Rebuilding a small binder for a fungal acyltransferase, one side chain at a time

An aspartate on a helix gives this site its character: it sits among small alanines, close to a tyrosine, and carries a negative charge that a binder can answer. The target is an acyl-CoA N-acyltransferase from Pleosporales, an order of fungi, and the sequence shown may be only one domain of it. The binder is a minibinder of 83 residues. Both the structures and the binding outcomes here are computed from modelled interfaces; none of them is measured.

Target sequence: MAPKILPGDTISTTPAPYPSKIIRLTGRHAIIVGISTDHAADMYAATSGPSNEHVFTYMFDGPYSSVDEYAKTIETQAADNVSIFYSVLLNNGQETAVGRMALFNIAPQNRSIEAGSILFSPRLQKTAAATEAHYMLAKYVFELGYGRYEWKCNSLNHASKRAADRLGFTYEGLFRQHMVQKGTSRDTWWGSMLNWEWEDENGEGIKRGFETWLDRSNFDEHGRQRKKLEECRKVK

Starting binder sequence: SDSSSDAADRLRSQVVELGGLRVIVKFLVEGPDKVVYVARVRSPDPEIAQIKLKIKLIEKDPENNRYKFLVTNAAGDEVEVEL

Structure prediction before any mutation:
Amino acid sequence: MAPKILPGDTISTTPAPYPSKIIRLTGRHAIIVGISTDHAADMYAATSGPSNEHVFTYMFDGPYSSVDEYAKTIETQAADNVSIFYSVLLNNGQETAVGRMALFNIAPQNRSIEAGSILFSPRLQKTAAATEAHYMLAKYVFELGYGRYEWKCNSLNHASKRAADRLGFTYEGLFRQHMVQKGTSRDTWWGSMLNWEWEDENGEGIKRGFETWLDRSNFDEHGRQRKKLEECRKVK
Amino acid sequence: SDSSSDAADRLRSQVVELGGLRVIVKFLVEGPDKVVYVARVRSPDPEIAQIKLKIKLIEKDPENNRYKFLVTNAAGDEVEVEL
Repeated sequence: MAPKILPGDTISTTPAPYPSKIIRLTGRHAIIVGISTDHAADMYAATSGPSNEHVFTYMFDGPYSSVDEYAKTIETQAADNVSIFYSVLLNNGQETAVGRMALFNIAPQNRSIEAGSILFSPRLQKTAAATEAHYMLAKYVFELGYGRYEWKCNSLNHASKRAADRLGFTYEGLFRQHMVQKGTSRDTWWGSMLNWEWEDENGEGIKRGFETWLDRSNFDEHGRQRKKLEECRKVK
Repeated sequence: SDSSSDAADRLRSQVVELGGLRVIVKFLVEGPDKVVYVARVRSPDPEIAQIKLKIKLIEKDPENNRYKFLVTNAAGDEVEVEL
């Protein structure tokens, strides 16, 4: 007697739309736009020199020795029609570009997508703008209809693993000797965030945690958070 | 220059109006013969924000670290920007 073979739960078959390069996600602290060579001088300024260039340790690109060298990479990223690259700008009159985010492994039919190529300059790190940028990109992909938002990083990148945990990603596994990165072996840490974890039928979840954390009332007169992001979420 | 500093400290920018739109002008001196500069539209509308502008360096005074640019839109409006 053969065991009964069962399908998974029935789900909508409508694919999620492909993300756009032509967006502007505007928050109180940060703005996300499509990457452009117009951002190259800002990005070079934010990521160059002994104080800043360590941000490239776990990236496939960089560091860069000139604006022109960085602009060539940005030109390639902007022209990429498979992965979509964005700049993170500060919402400060000059709209200074201080970081990069991307959407990788875009699978509309599976409603799955990856946050990748995340490069936050020291000026962006540990700021409300950084947390807001993560909120806005997650919100964008879930509003498009994606069900699964992935985070992957070199397993030695402990800061990235802590960020994923803080942002509400769930660890799924370690892919041993997954790839070669800048001449060294990379084990890859895998995590995910699901649409029903982002926001449930009652409007609760990771989304509301971000919104509570980002609310003006969560910061004192010195700009320090009153609650940590993970404390602003209900369970989990 | 008078000191070795991060490029972030040498990046200069200004917001001006051109043809009813806000325009951000940025520049960075990379070396004695290299000035990198850009002008881009600042707008909440992403279609407007990607409008291309022309920018050219029209005067430079390296001894006083002053530079002047001419920004031109497709309609032929112009503005001079000193940084």

The aspartate is the target's D42. In the starting model, the binder's K26 and R40 both form salt bridges with it. Nearby lie the target's Y44 and A45, the loop around Q94 and E95, and a second acidic spot at D68. Each step below makes one substitution in the parent, the best design so far.

Step 1. How would you characterise the predicted binding outcome of I24→V? Impaired binding, by a large margin. I24 is on the binder's second strand and packs on the target's Q94 and E95. With valine, the model no longer settles on a trustworthy placement. Valine is slightly smaller and may cover this loop less well, though so small a trim hardly explains so large a fall. The parent is kept.

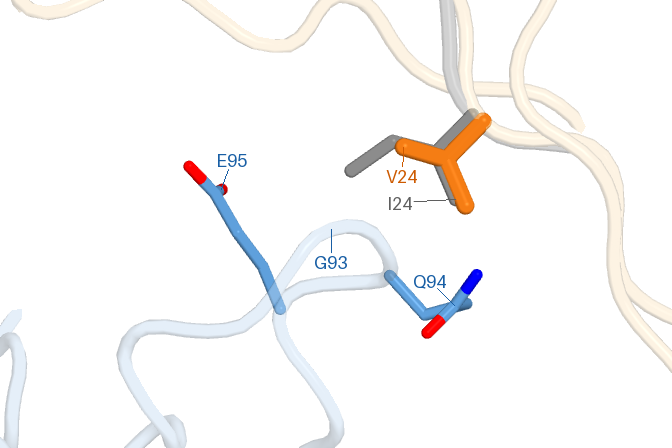
Close-up of I24→V, with the old side chain in gray, the new one in orange and the target's G93, Q94 and E95 in blue. In every panel, a dashed line is a polar contact in that particular model; the text follows the consensus of the predictions, so the two can differ.

Step 2. Should I expect A7→Y to leave binding to the target intact, or change it? Change it, much for the worse, according to the prediction. A7 lies in a binder loop against the target's Y44 and A45. The tyrosine version has no reliable modelled pose, so its contacts can't be read. Tyrosine is far bulkier than alanine, and crowding is a plausible cause. The parent stays.

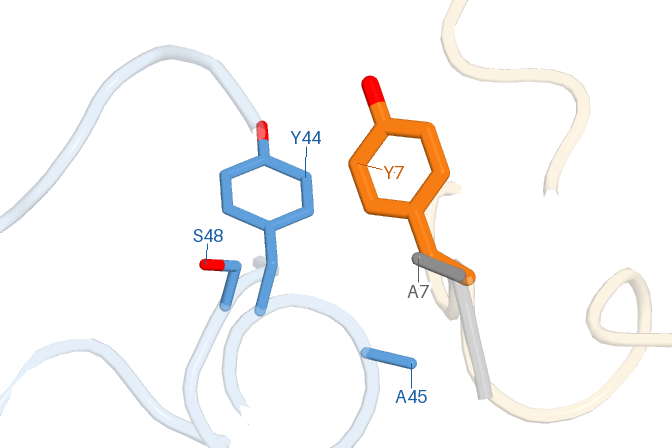
Close-up of A7→Y beside the target's Y44, A45 and S48.

Step 3. Would the P44→T variant hurt the binder's grip on the target? Yes, it is predicted to weaken binding greatly. P44 sits in a loop just before the binder's helix and only grazes the target's R24. With threonine, confidence in the docked arrangement is lost. So slight a contact can't account for that; proline stiffens a loop, and losing that stiffness may matter. The substitution is dropped.

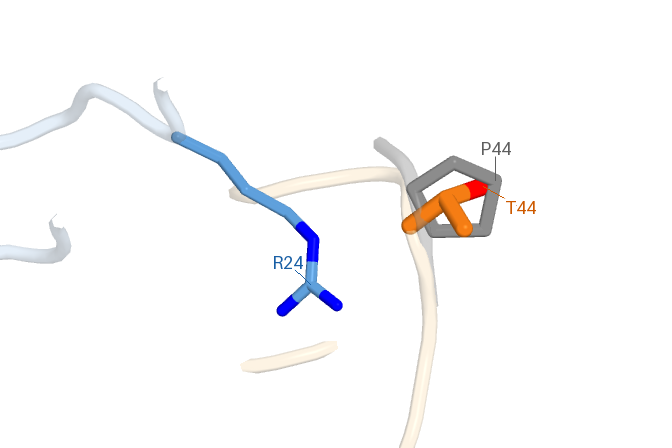
Close-up of P44→T near the target's R24.

Step 4. Sorry for my English, but I want to ask: after I24→S, is the binding to the target going down? Yes, it goes down a long way in the prediction. This is the strand position of step 1, where isoleucine packs on the target's Q94 and E95. Serine is smaller and polar, so it probably offers that loop little greasy surface. Again no dependable pose emerges, and I24 remains.

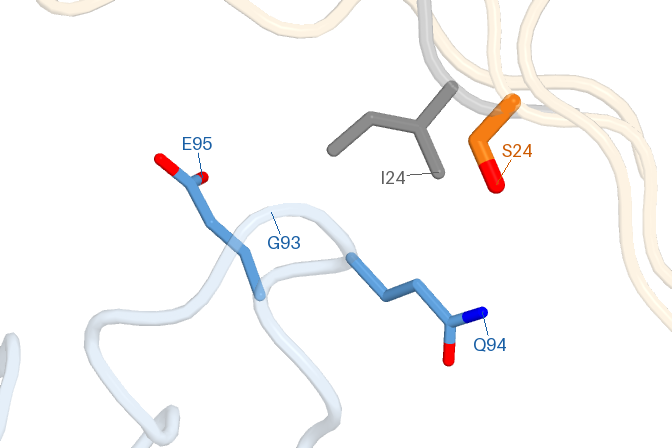
Close-up of I24→S beside the target's G93, Q94 and E95.

Step 5. Does K34→L make this binder a weaker binder of the target? Yes, much weaker, by the model's estimate. K34, on the binder's third strand, forms a salt bridge with the target's D68. Leucine has no charge and can't replace that pairing, which is a likely reason for the fall. The model can't place this variant with confidence, and the parent keeps its lysine.

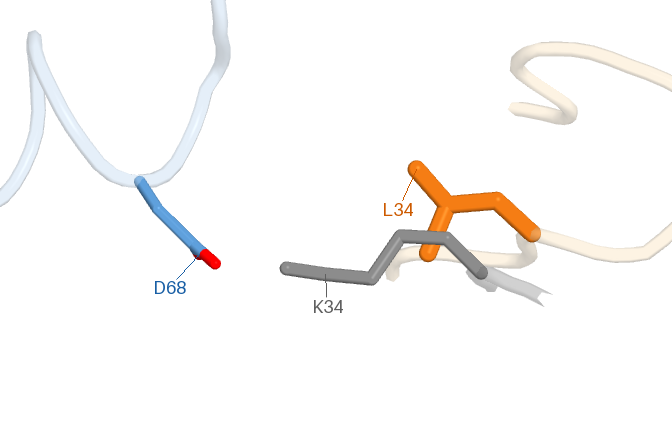
Close-up of K34→L facing the target's D68.

Step 6. What is the expected binding outcome of E30→I? Impaired binding, and severely so. E30 is on the second strand, where it packs on the target's S66 and V67 and its side chain hydrogen-bonds to the backbone of V67. Isoleucine is greasy and can't make that hydrogen bond, which probably counts against it. The predicted interface loses its definition, and E30 is retained.

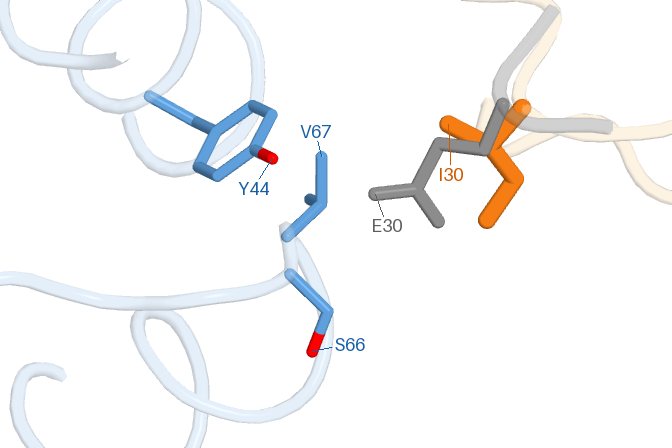
Close-up of E30→I beside the target's Y44, S66 and V67.

Step 7. Should I expect K26→Y to leave binding intact, or change it? Change it, strongly for the worse, in the computed ranking. K26, also on the second strand, has a salt bridge with the target's D42, and its side chain hydrogen-bonds to the backbone of Q94. Tyrosine lacks the positive charge that D42 was paired with, a likely cost. No convincing pose is found, so the lysine stays in the parent.

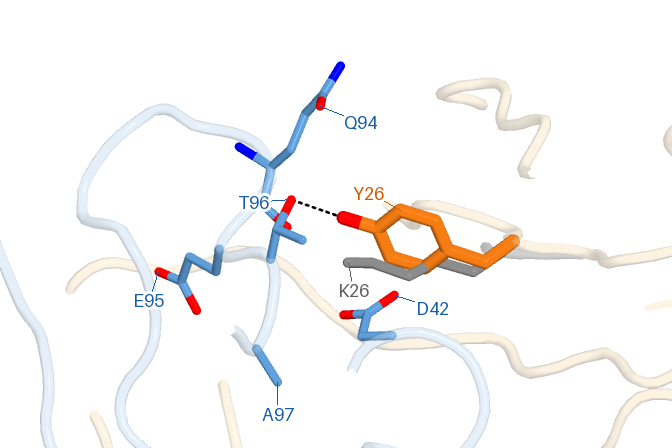
Close-up of K26→Y among the target's D42, Q94, E95, T96 and A97.

Step 8. Would V36→L loosen the binder's hold on the target? Yes, the prediction is a large loss of binding. V36 is on the third strand and packs on the target's V67. Leucine is just as greasy but a little larger, so the fit may be tight here. The contacts don't settle the matter, because the leucine variant has no pose worth reading. Valine is kept.

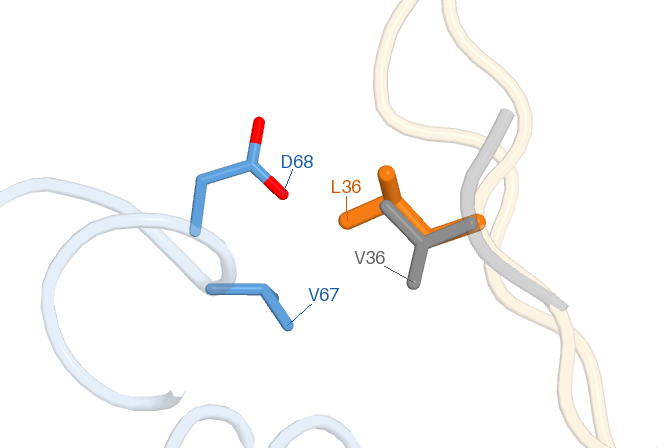
Close-up of V36→L beside the target's V67 and D68.

Step 9. Sorry for my English again, but after A7→S, does the binding to the target go down? Yes, it is predicted to go down, clearly but less drastically than in the steps so far. In the parent, A7 packs on the target's Y44 and A45. S7 holds no steady contact with the target, and the neighbouring A8 loses its backbone hydrogen bond with A45. Serine's polarity may suit this spot poorly. Alanine remains at position 7.

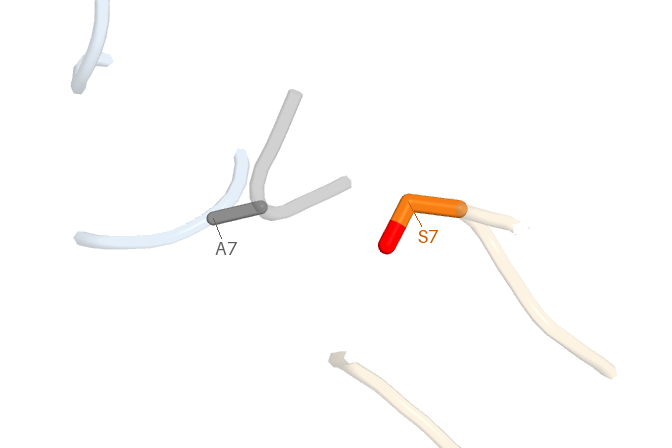
Close-up of A7→S, with the old binder laid onto the new pose and no target residue close enough to be drawn.

Step 10. Does A8→M make this a weaker binder of the target? No, a much stronger one, by prediction. A8 sits in the same loop as A7, and its only listed contact is a backbone hydrogen bond with the target's A45. M8 instead packs its side chain on A45 and A46. Methionine's longer, greasy side chain likely covers more of this alanine surface. The substitution is carried forward, and the parent now has M8.

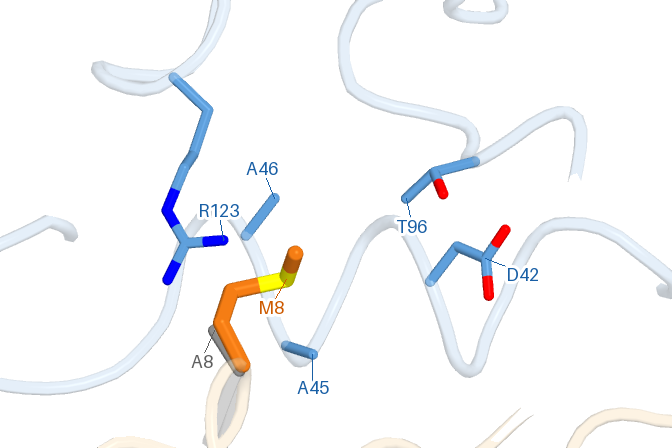
Close-up of A8→M beside the target's D42, A45, A46, T96 and R123.

Step 11. What binding outcome is predicted for L28→I in the M8 parent? Impaired binding, by a wide margin. L28 is on the second strand and lightly touches the target's A41, Y44 and V67. Isoleucine has the same size and greasiness but branches closer to the backbone, which may suit the spot less well. Those light contacts don't explain the scale of the loss, and the new pose is too uncertain to help. L28 stays.

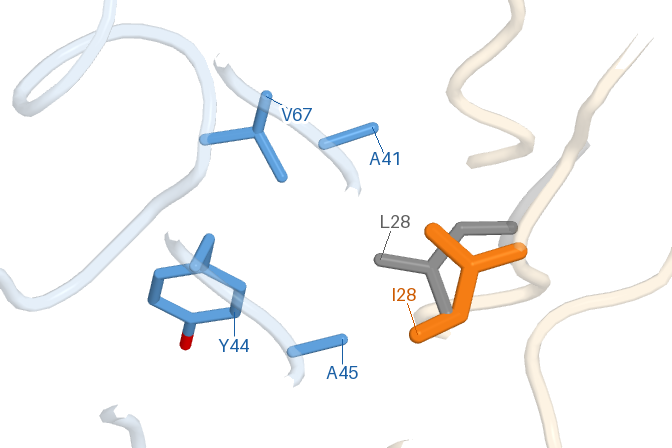
Close-up of L28→I beside the target's A41, Y44, A45 and V67.

Step 12. Should I expect R40→S to leave binding intact, or change it? Change it, plainly for the worse, in the model's view. R40, on the third strand, packs on the target's D38 and H39, forms a salt bridge with D42, and hydrogen-bonds through its side chain to the backbones of D38 and E95. S40 only packs on D38. The binder's K26 and R42 pick up new contacts with E95, while K52 loses its hydrogen bond to S36. Short, uncharged serine can't replace arginine's salt bridge, which probably outweighs those gains. R40 is kept.

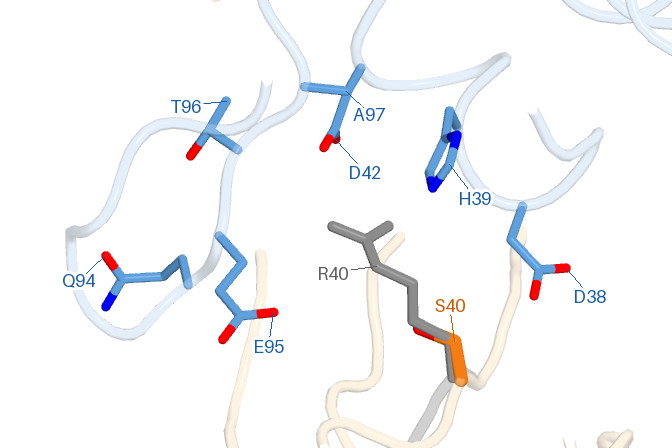
Close-up of R40→S among the target's D38, H39, D42, Q94, E95, T96 and A97.

Step 13. Would the M8→W variant hurt the binder's grip on the target? No, it is predicted to improve it, by a clear margin. M8 packs on the target's A45 and A46. W8 keeps both contacts and also reaches T96, V98 and R123. Tryptophan's large aromatic surface probably accounts for the wider coverage. W8 is carried forward into the new parent.

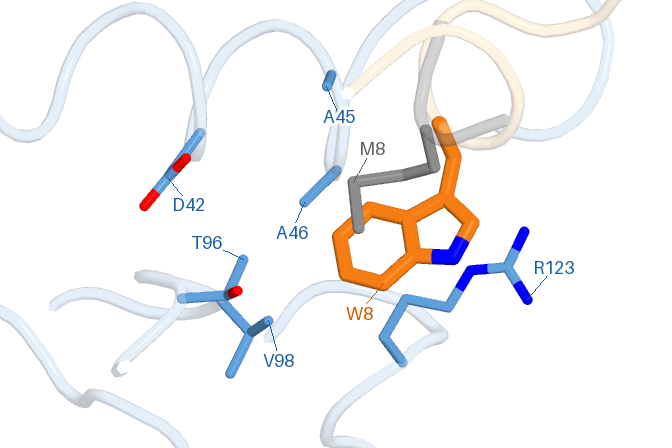
Close-up of M8→W beside the target's D42, A45, A46, T96, V98 and R123.

Step 14. Sorry for my English once more: with L11→E, is the binding to the target going down? Yes, far down, the model predicts. L11 is in the loop near W8 and packs on the target's D42 and A45. Glutamate puts a negative charge close to the negative D42, so repulsion is a reasonable suspicion. The variant gives no firm pose, and the parent keeps its leucine.

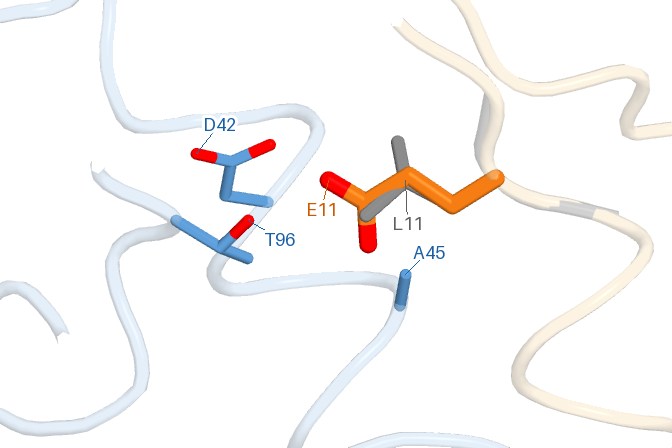
Close-up of L11→E, laid onto the earlier design's pose, with the target's D42, A45 and T96.

Step 15. Does L28→Y make this binder a weaker binder of the target? Yes, much weaker, as computed. L28 packs on the target's Y44, and Y28 packs on both Y44 and V67. Elsewhere, though, I24 loses its packing on Q94, K26 its hydrogen bond to T96, and R40 its hydrogen bond to the backbone of D38. The bulkier tyrosine may shift the binder enough to cost those contacts. Leucine stays.

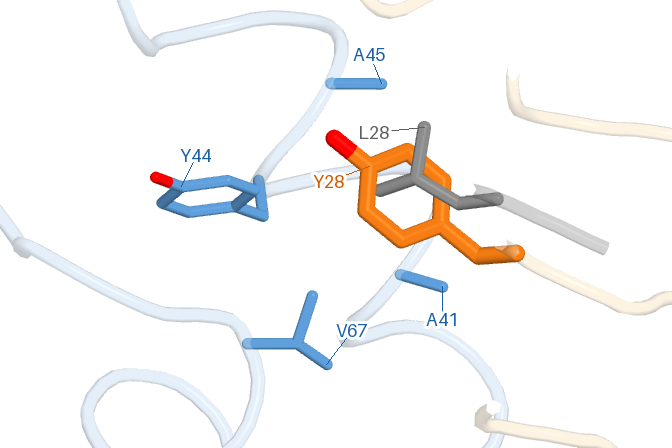
Close-up of L28→Y beside the target's A41, Y44, A45 and V67.

The best design overall is therefore the parent from step 13. It differs from the starting binder only at position 8, where alanine has become tryptophan, and it is predicted to bind far better.

Final binder sequence: SDSSSDAWDRLRSQVVELGGLRVIVKFLVEGPDKVVYVARVRSPDPEIAQIKLKIKLIEKDPENNRYKFLVTNAAGDEVEVEL

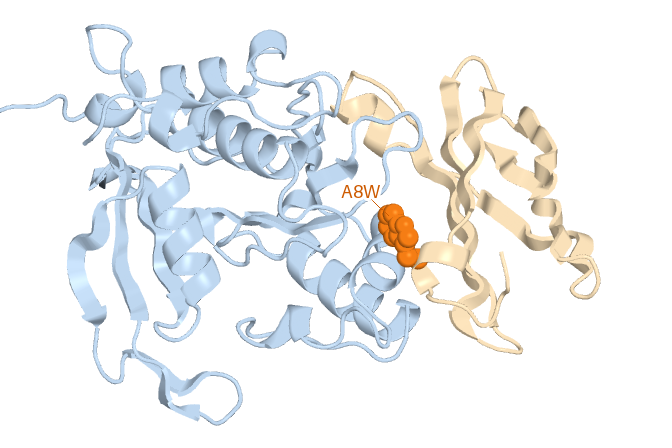
The whole final complex, with the target in pale blue, the binder in pale orange and W8, the one side chain that differs from the start, as orange spheres.

What does this target want from a binder? The predictions favor a large, greasy side chain at position 8, over the target's A45 and A46: methionine ranks above alanine, and tryptophan, which also reaches T96, V98 and R123, ranks above methionine. Next door, position 7 favors small, nonpolar alanine over both serine and tyrosine.

The target's acidic residues call for positive charge. K26 and R40 answer D42, and K34 answers D68; each uncharged replacement tried there is predicted to bind less well. At position 11, beside D42, leucine is favored and glutamate is not. E30 is the useful exception, an acidic residue whose side chain bonds to the backbone of V67.

The greasy strand positions look exacting. I24, L28 and V36 each rank above every replacement tried, even close relatives, and P44 ranks above threonine, although the contacts only partly say why. The safest course the predictions suggest is to keep the charged pairs and the strand packing, avoid acid near D42, and spend size where the target has room for it, at position 8.